# Fitting a nanobody to a greasy helix with charged edges: substitutions on a Mor-domain protein

The target is a Mor transcription activator domain-containing protein from Bacillota, and the sequence shown may be just one domain of it. The binder is a nanobody, a single antibody domain that contacts its target mainly through three loops, CDR1 to CDR3.

The site poses a mixed chemical problem. One target helix presents a nonpolar strip, Tyr56, Phe59, Leu60 and Ala61, which asks for greasy or aromatic partners. It runs into a polar loop, Gly62 to Ser64, with exposed backbone nearby. A second helix adds Leu83, but also the positive Arg80 and the negative Glu87, with Asn88 just beyond. A binder must cover the grease without leaving the charged and polar groups unanswered.

Everything here, structures and outcomes alike, is computed by a structure prediction model; nothing has been tested at the bench. Residues are numbered sequentially along each chain.

Target sequence: MNYINATKVLPKELINEIQQYITGDYLYIPVKNKRQPWGAKTGSKSLLMKRNQQIYTAFLAGTSIKKLAKQFFLSESSIRKILTSFEN

Starting nanobody: QVQLQESGGGLVQPGGSLRLSCAASGRISGMKRMSWFRQAPGKEREFVATALLYGDGQFYADSVQGRFTVSRDNAKNTVYLQMNSLKPEDTAVYYCAIAGDVTSDTPYYYWGQGTQVTVSS

A model of the two together, with the target as the first chain:
């Protein structure tokens, strides 16, 4: 099993977009073949969805975007993208 | 201007159920979510639940998760809060709120007048 540093293979702009969802961790990217990897309902999707739901729920309750960015170690722009993804 | 009208509040015994309604009218084009908040005497207003107006998203405060359910009727521009297994600590004025796109650092809500829910034996 091999891992590849994303900075060696992906453009910076795409890495920035990926970092909205996961940072400082390992990410499996499935092969393009018709054969799909198991675990479409794996825990990694659940963790990312739970984080974003926590962010959105805290915003709904009145927590500012600035505080959320600080609390979750994300940019304010990334927080805004997460919030709007739930409303579009 | 946006108008919100809550209804369905009342007195109920612990363990009972109530269903609140919030009907929206006026300038509601472009609104993205309808939310429920509550305020008990001497306390700050607290978030209860949200229904997204586009899509199927529902969001709840931890204190009501599993007991309360939001739903909507788009044809009537109405959102409902089904409250089951009510406890005395659920006693509060319940407010409906509506909001549009995220444009400010904190959410900007248009508020209804509120409806009283009292849970008492």
């Amino acid at each position: 099993m091999n891992y590849i540093n994303a900075t060696k293979v992906l453009p910076k702009e795409l890495i920035n977009e990926i970092q909205q969802y996961i940072t400082g961790d390992y990410l499996y990217i499935p092969v393009k073949n018709k054969r799909q990897p198991w675990g479409a309902k794996t825990g990694s999707k659940s963790l990312l969805m739970k984080r974003n739901q926590q962010i959105y729920t805290a915003f709904l309750a009145g927590t500012s975007i600035k505080k959320l960015a600080k609390q979750f170690f994300l940019s304010e722009s990334s927080i805004r993208k997460i919030l709007t993804s739930f409303e579009n | 201007q946006v108008q919100l009208q809550e209804s369905g509040g009342g007195l109920v015994q612990p363990g009972g159920s109530l269903r609140l309604s919030c009907a929206a009218s006026g300038r509601i084009s472009g609104m993205k979510r309808m939310s429920w908040f509550r305020q008990a005497p001497g306390k700050e207003r607290e978030f209860v639940a949200t229904a997204l107006l586009y899509g199927d998203g529902q969001f709840y405060a931890d204190s009501v998760q599993g007991r309360f359910t939001v739903s909507r009727d788009n044809a009537k521009n109405t959102v409902y809060l089904q409250m089951n297994s009510l406890k005395p600590e659920d006693t509060a004025v319940y407010y409906c709120a509506i909001a549009g796109d995220v444009t400010s650092d904190t959410p900007y809500y248009y508020w209804g007048q509120g409806t009283q829910v009292t849970v008492s034996s």

Each candidate below is compared with the working design, the best version so far.

## D105N/T106A

Both substitutions sit in CDR3. In the starting design, Asp105 packs on target Ser64, pairs backbone to backbone with Ile65, and uses its side chain to hydrogen-bond the backbone of Ile65 and Lys66. It also lies near Glu76, a like charge. Thr106 packs on Ser64.

Scored as a pair, D105N/T106A is predicted to be detrimental to binding, so the working design stands. The model gives no reliable placement for the variant. Asn is close to Asp in size but neutral, so losing the charge may matter here, though T106A could share the blame.

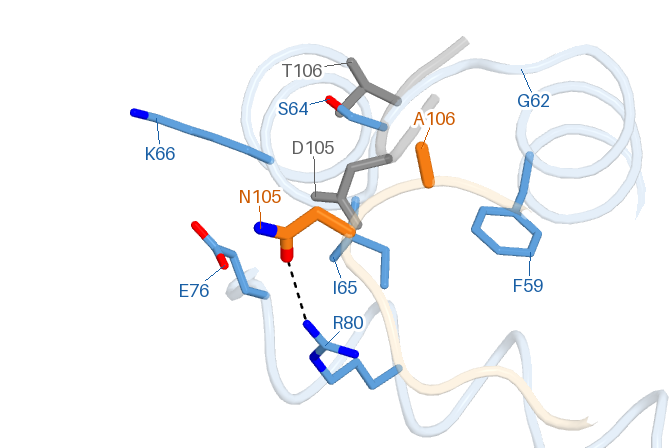
Close-up of D105N/T106A near target residues Ser64, Ile65 and Lys66, with the old side chains gray, the new ones orange and the target's residues blue. Dashes in these pictures mark polar contacts in a single prediction; some don't hold up in repeat predictions, and the text doesn't count them.

## K32Y/F59W/D105Y

Here one residue changes in each CDR. Binder Lys32 packs on Glu87 and hydrogen-bonds Asn88; binder Phe59 packs on Tyr56, Leu60 and Phe86; Asp105 holds the Ser64 to Lys66 segment as before.

K32Y/F59W/D105Y, applied to this binder, is predicted to yield a much looser binder of the target, and none of it is kept. Without a trustworthy pose, no new contacts can be read. A plausible contributor is Tyr105, which is bulkier than Asp and carries no charge, but the three changes cannot be separated.

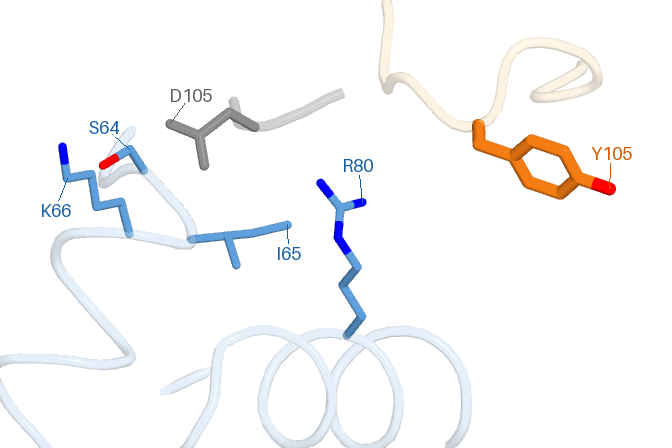
Close-up of D105Y, with the variant laid onto the earlier design's pose, beside target Ser64, Ile65, Lys66 and Arg80.

## F59L/D105N

This candidate shortens the CDR2 aromatic that covers Tyr56, Leu60 and Phe86, and again neutralizes the CDR3 aspartate beside Ile65 and Lys66.

Relative to the working design, F59L/D105N is predicted to make the binder a poorer binder of the target, and the starting sequence is retained. The new interface is not resolved with confidence. Leu is still greasy but lacks an aromatic ring, which may suit Tyr56 and Phe86 less well; D105N is an equally possible culprit.

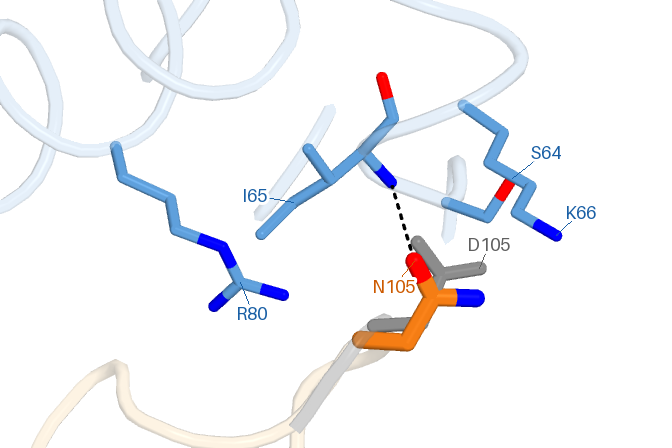
Close-up of D105N with target residues Ser64, Ile65, Lys66 and Arg80.

## T50V/L52Y

Both positions are in CDR2, facing the greasy helix. Thr50 packs on Leu60, and Leu52 packs on Tyr56.

The T50V/L52Y variant is predicted to be a weaker binder than the working design, which therefore carries on unchanged. The model does not settle on an interface. Val is about the size of Thr, whereas Tyr is much larger than Leu, so crowding at position 52 is a reasonable guess, but no more than that.

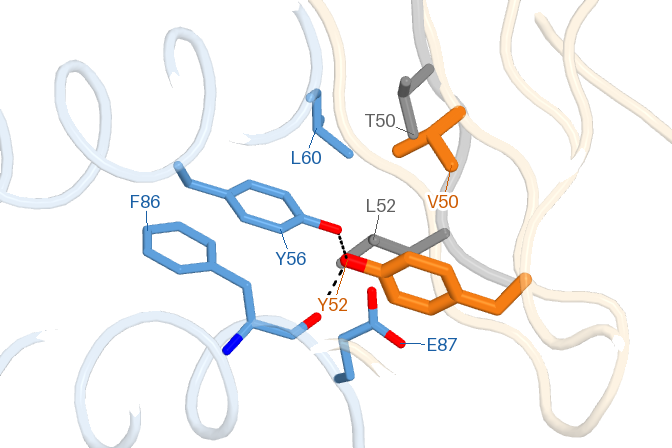
Close-up of T50V/L52Y with target residues Tyr56, Leu60, Phe86 and Glu87.

## R33Y/Y109D

Arg33, in CDR1, packs on Leu60 and forms a salt bridge with Glu87. Tyr109, in CDR3, hydrogen-bonds the backbone of Leu60 through its side chain.

With R33Y/Y109D, binding is predicted to weaken, and neither change is adopted. The new contacts are not reliably modelled. Tyr cannot replace the positive charge that Arg33 sets against Glu87, which probably hurts; the part played by Y109D is unclear.

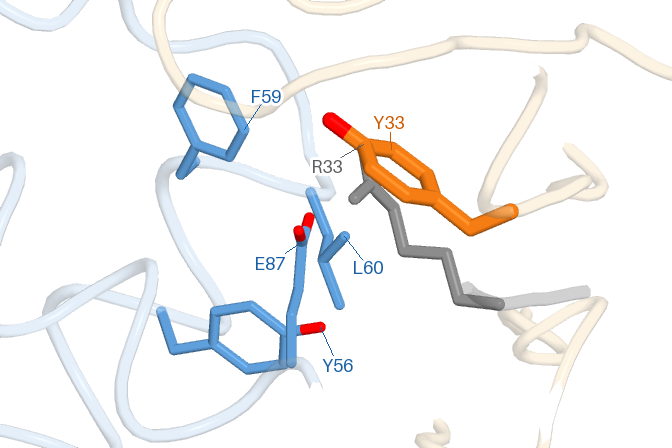
Close-up of R33Y with target residues Tyr56, Phe59, Leu60 and Glu87.

## F59Y/Y109D

Binder Phe59 still covers Tyr56, Leu60 and Phe86, and Tyr109 still bonds to the Leu60 backbone. This pair adds a hydroxyl to the first and replaces the second with a short acid.

Scored together, F59Y/Y109D is predicted to be beneficial, and both substitutions enter the working design. Tyr59 keeps its packing on Tyr56 and Leu60 but loses Phe86, while Asp109 has no steady contact. Elsewhere, Arg33 shifts from Leu60 to target Phe59 and Glu87, and binder Phe37 reaches Ala61. Lys32 no longer packs on Glu87, nor Leu52 on Tyr56. The gain may lie in this resettling, but the contacts do not say which substitution drives it.

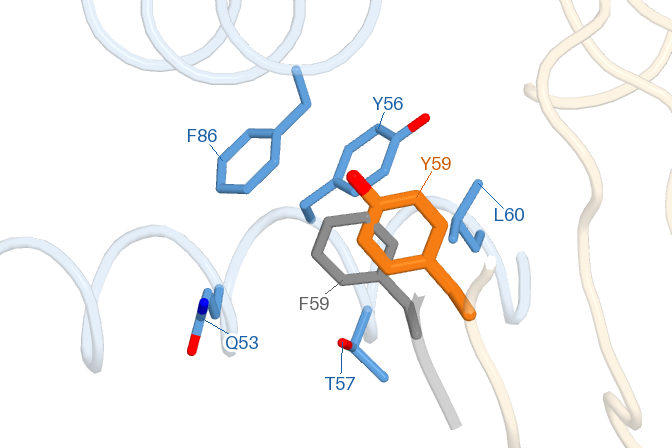
Close-up of F59Y with target residues Gln53, Tyr56, Thr57, Leu60 and Phe86.

## R33Q/Y108W

Arg33 now packs on target Phe59 and Glu87 and keeps its salt bridge to Glu87. Tyr108, in CDR3, packs on Leu60 and hydrogen-bonds that residue's backbone with its side chain.

R33Q/Y108W, applied to this binder, is predicted to yield a far looser binder of the target, so Arg33 and Tyr108 stay. No dependable pose emerges. Gln is polar but uncharged, so the salt bridge cannot survive, a likely part of the cost. Y108W may add to it.

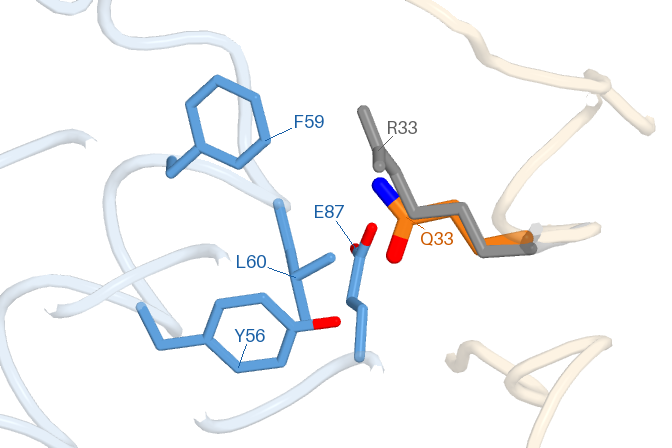
Close-up of R33Q, with the variant laid onto the earlier design's pose, near target Tyr56, Phe59, Leu60 and Glu87.

## R33Q/T103Y

The same Arg33 change is paired with one in CDR3, where Thr103 makes only slight contact with Arg80.

Relative to the working design, R33Q/T103Y is predicted to make the binder a much poorer binder of the target, and it is set aside. Its contacts cannot be read with confidence. Loss of the charge facing Glu87 is again a sensible suspect, although the large Tyr103 could also contribute.

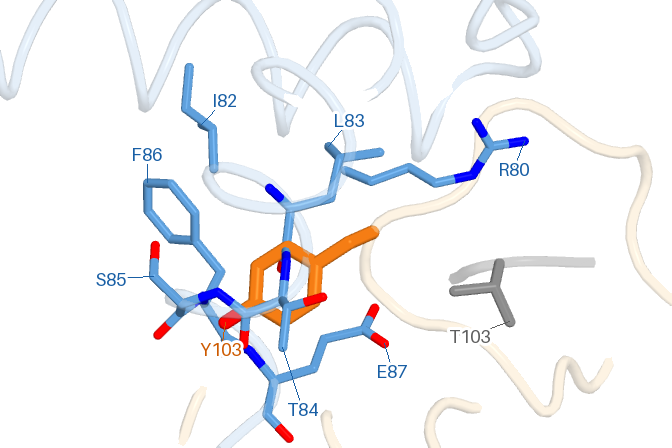
Close-up of T103Y, with the variant laid onto the earlier design's pose, near target residues Arg80, Leu83, Thr84 and Glu87.

## Y54R/G55T/T106L

None of these three residues has a steady contact in the working design. Tyr54 and Gly55 lie in CDR2, and Thr106 in CDR3.

The Y54R/G55T/T106L variant is predicted to be a stronger binder than the working design, and all three substitutions are carried forward. The new contacts are light: Arg54 brushes Glu87, Thr55 touches Glu87 and Asn88, and Leu106 grazes target Phe59 and Ser64. A positive charge near Glu87 makes chemical sense, but the gain belongs to the trio.

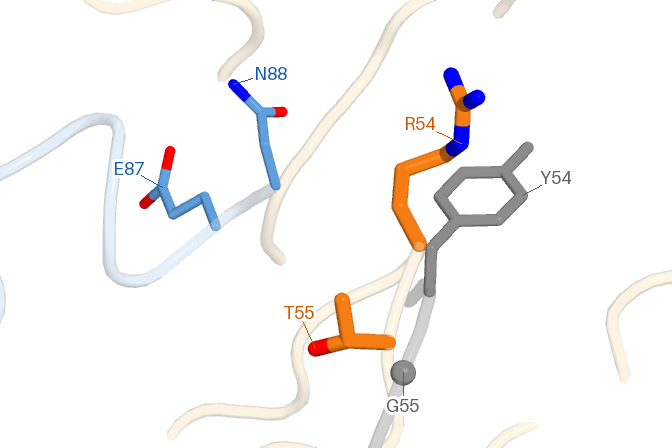
Close-up of Y54R/G55T with target residues Glu87 and Asn88.

## L52F/T103Y

Leu52 now packs on Glu87, and Thr103 hydrogen-bonds Arg80 through its backbone. Both receive larger aromatic side chains.

With L52F/T103Y, binding is predicted to weaken, and the working design keeps Leu52 and Thr103. Phe52 still packs on Glu87. Tyr103 keeps the backbone bond and gains much: packing on Phe59, Arg80, Leu83, Thr84 and Glu87, plus a hydrogen bond to Glu87. But Val102 loses Phe59 and Leu83, and Lys32 loses its bond to Asn88. Tyr103's bulk probably displaces its neighbour Val102, so more contacts do not mean a better predicted fit.

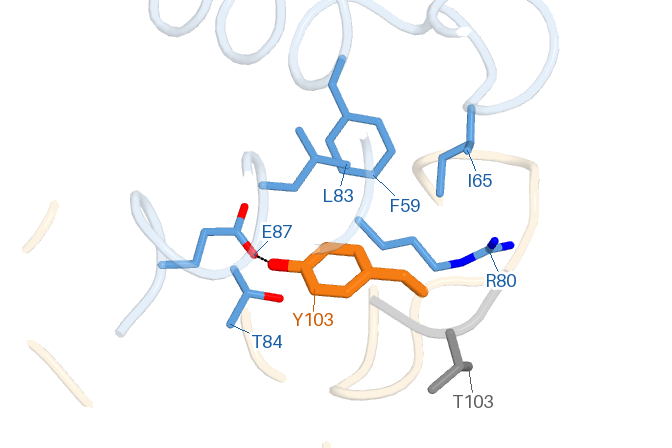
Close-up of T103Y, with the old binder laid onto the new pose, around target Phe59, Arg80, Leu83, Thr84 and Glu87.

## K32V/S104N

Lys32 hydrogen-bonds Asn88 from CDR1. Ser104, in CDR3, bonds to Arg80 through its backbone.

Scored as a pair, K32V/S104N is predicted to be beneficial, and both changes join the working design. Val32 only grazes Glu87, and Asn104 keeps the backbone bond to Arg80. Meanwhile Arg54 gains a hydrogen bond to Asn88. Removing Lys32 may free Asn88 for Arg54, though S104N is not excluded as a contributor.

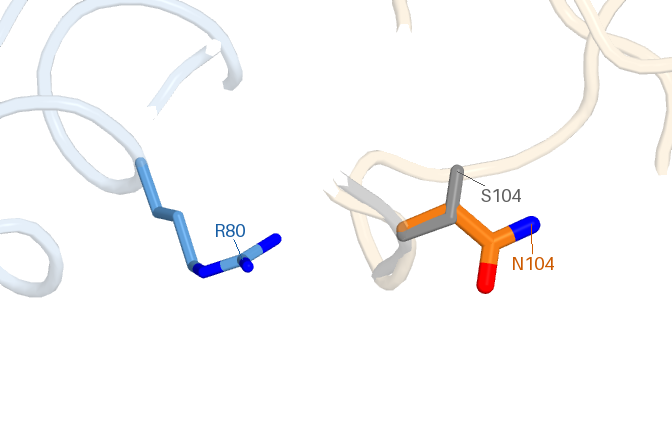
Close-up of S104N with target residue Arg80.

## V32P/L106P

Val32 lightly touches Glu87, and Leu106 packs on Ser64. Each is replaced by proline.

V32P/L106P, applied to this binder, is predicted to yield a far looser binder of the target, so neither proline is retained. Pro32 touches Glu87 much as Val did, but Pro106 loses steady contact. Val102 trades Phe59 for Thr84 and Glu87, Arg54 loses its bond to Asn88, and Thr55 its packing there. Proline's rigidity probably reshapes one or both loops.

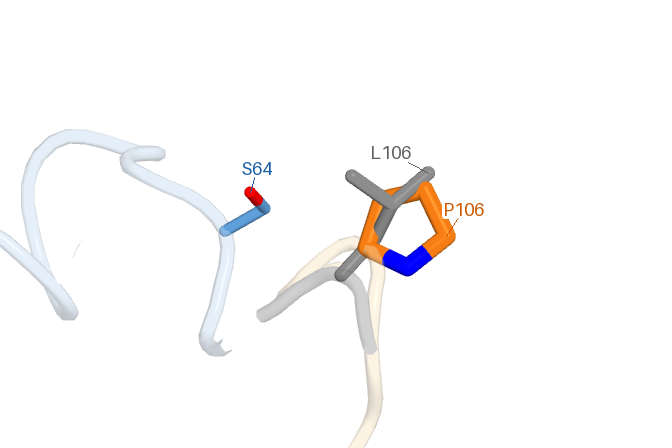
Close-up of L106P with target residue Ser64.

## I28T/V102L/T103S

Ile28, in CDR1, has no steady contact. Val102 packs on Phe59, Ile65, Arg80 and Leu83, and both it and Thr103 bond to Arg80 through their backbones.

Relative to the working design, I28T/V102L/T103S is predicted to make the binder an equivalent binder of the target, and the existing residues remain. Leu102 keeps Phe59, Leu83 and its backbone bond, swapping Ile65 and the Arg80 packing for Thr84. Ser103 only skims Arg80, and Arg54 loses its bond to Asn88. Leu and Val are both greasy, which may explain the small net effect.

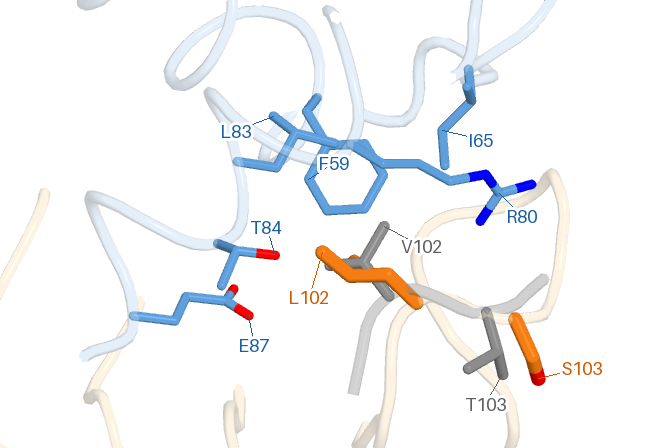
Close-up of V102L/T103S with target residues Phe59, Ile65, Arg80, Leu83 and Thr84.

## L52M/N104F/L106G

Leu52 packs on Glu87, Asn104 bonds to Arg80 through its backbone, and Leu106 packs on Ser64.

The L52M/N104F/L106G variant is predicted to be a far weaker binder than the working design, which is left as it was. The model offers no firm pose. Gly106 has no side chain with which to replace Leu's packing, one likely loss among three inseparable changes.

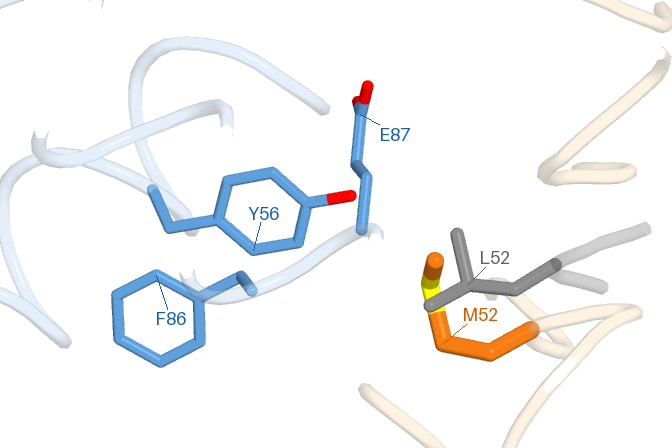
Close-up of L52M with target residues Tyr56, Phe86 and Glu87.

## G30S/V102L

Gly30, in CDR1, has no steady contact; Val102 fills the same greasy pocket as before.

With G30S/V102L, binding is predicted to hold steady, and the working design is not changed. Ser30 still touches nothing firmly. Leu102 repeats its earlier pattern, gaining Thr84 and losing Ile65 and the Arg80 packing, and the Arg54 bond to Asn88 is again absent. Similar greasy character at 102 may account for the tie.

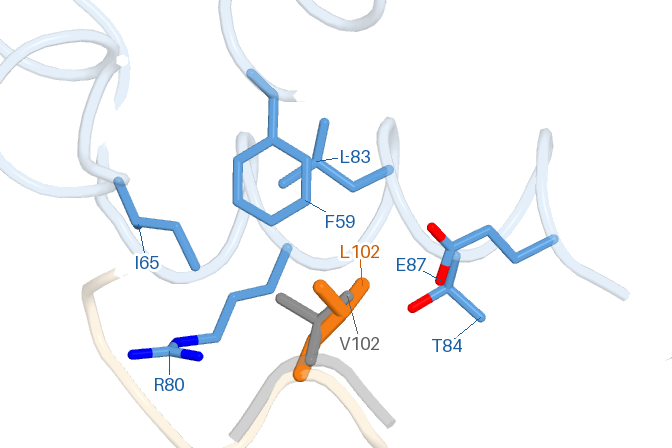
Close-up of V102L with target residues Phe59, Ile65, Arg80, Leu83 and Thr84.

## Y59W/D105A/L106F

Tyr59 packs on Tyr56 and Leu60. Asp105 bonds to Ser64, Ile65 and Lys66 and packs on Lys66, while Leu106 packs on Ser64.

Scored together, Y59W/D105A/L106F is predicted to be detrimental, and none of it is adopted. Trp59 gains Gln53 and Phe86, yet Ala105 barely reaches Ser64 and Ile65, and Phe106 has no steady contact. Ala cannot make Asp's side-chain hydrogen bonds, which probably outweighs the extra aromatic surface.

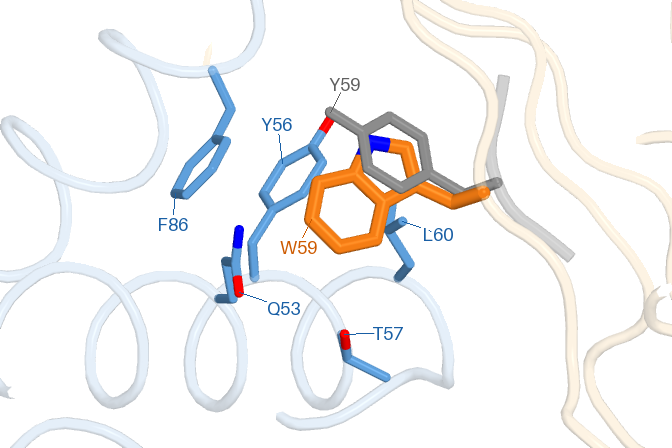
Close-up of Y59W with target residues Gln53, Tyr56, Thr57, Leu60 and Phe86.

## The best design

The best design is the one reached with K32V/S104N. It also carries F59Y, Y109D, Y54R, G55T and T106L, and is predicted to bind far better than the starting nanobody, with moderate confidence in its modelled interface.

Best design: QVQLQESGGGLVQPGGSLRLSCAASGRISGMVRMSWFRQAPGKEREFVATALLRTDGQYYADSVQGRFTVSRDNAKNTVYLQMNSLKPEDTAVYYCAIAGDVTNDLPYDYWGQGTQVTVSS

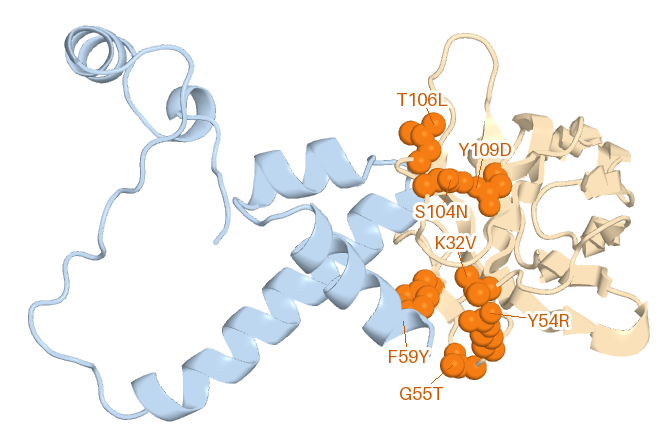
The whole final complex, with the target pale blue, the binder pale orange and the side chains that differ from the start shown as orange spheres.

## What this target wants from a binder

The predictions favor an acid at binder position 105, where Asp bonds to the Ser64 to Lys66 segment. Asn, Tyr and Ala there all appear in weaker candidates, though never alone. They likewise favor Arg at 33, facing Glu87: both Tyr and Gln come with losses, again always in company.

Over the greasy helix, position 59 suits a Phe or Tyr ring; Leu and Trp occur only in weaker combinations. Position 102 wants a medium-sized greasy side chain, with Val and Leu predicted to be nearly interchangeable. Leu at 52 is the safest choice, since Tyr, Phe and Met all sit in weaker sets. Tyr108 is worth keeping for its hold on Leu60, though Trp was tried there only alongside the loss of Arg33.

Near Arg80, positions 103 and 104 work mainly through their backbones. Small or modest polar side chains fit there, while Tyr103 and Phe104 come with losses. At 106, Leu belongs to a favored trio, whereas Ala, Pro, Gly and Phe appear only in weaker candidates. Around Glu87 and Asn88, Arg54 and Thr55 with Val32 form a favored combination, but their separate contributions are unknown.

What to avoid, then, is neutralizing Arg33 or Asp105, putting proline at 32 or 106, and judging a bulky aromatic by its added contacts alone.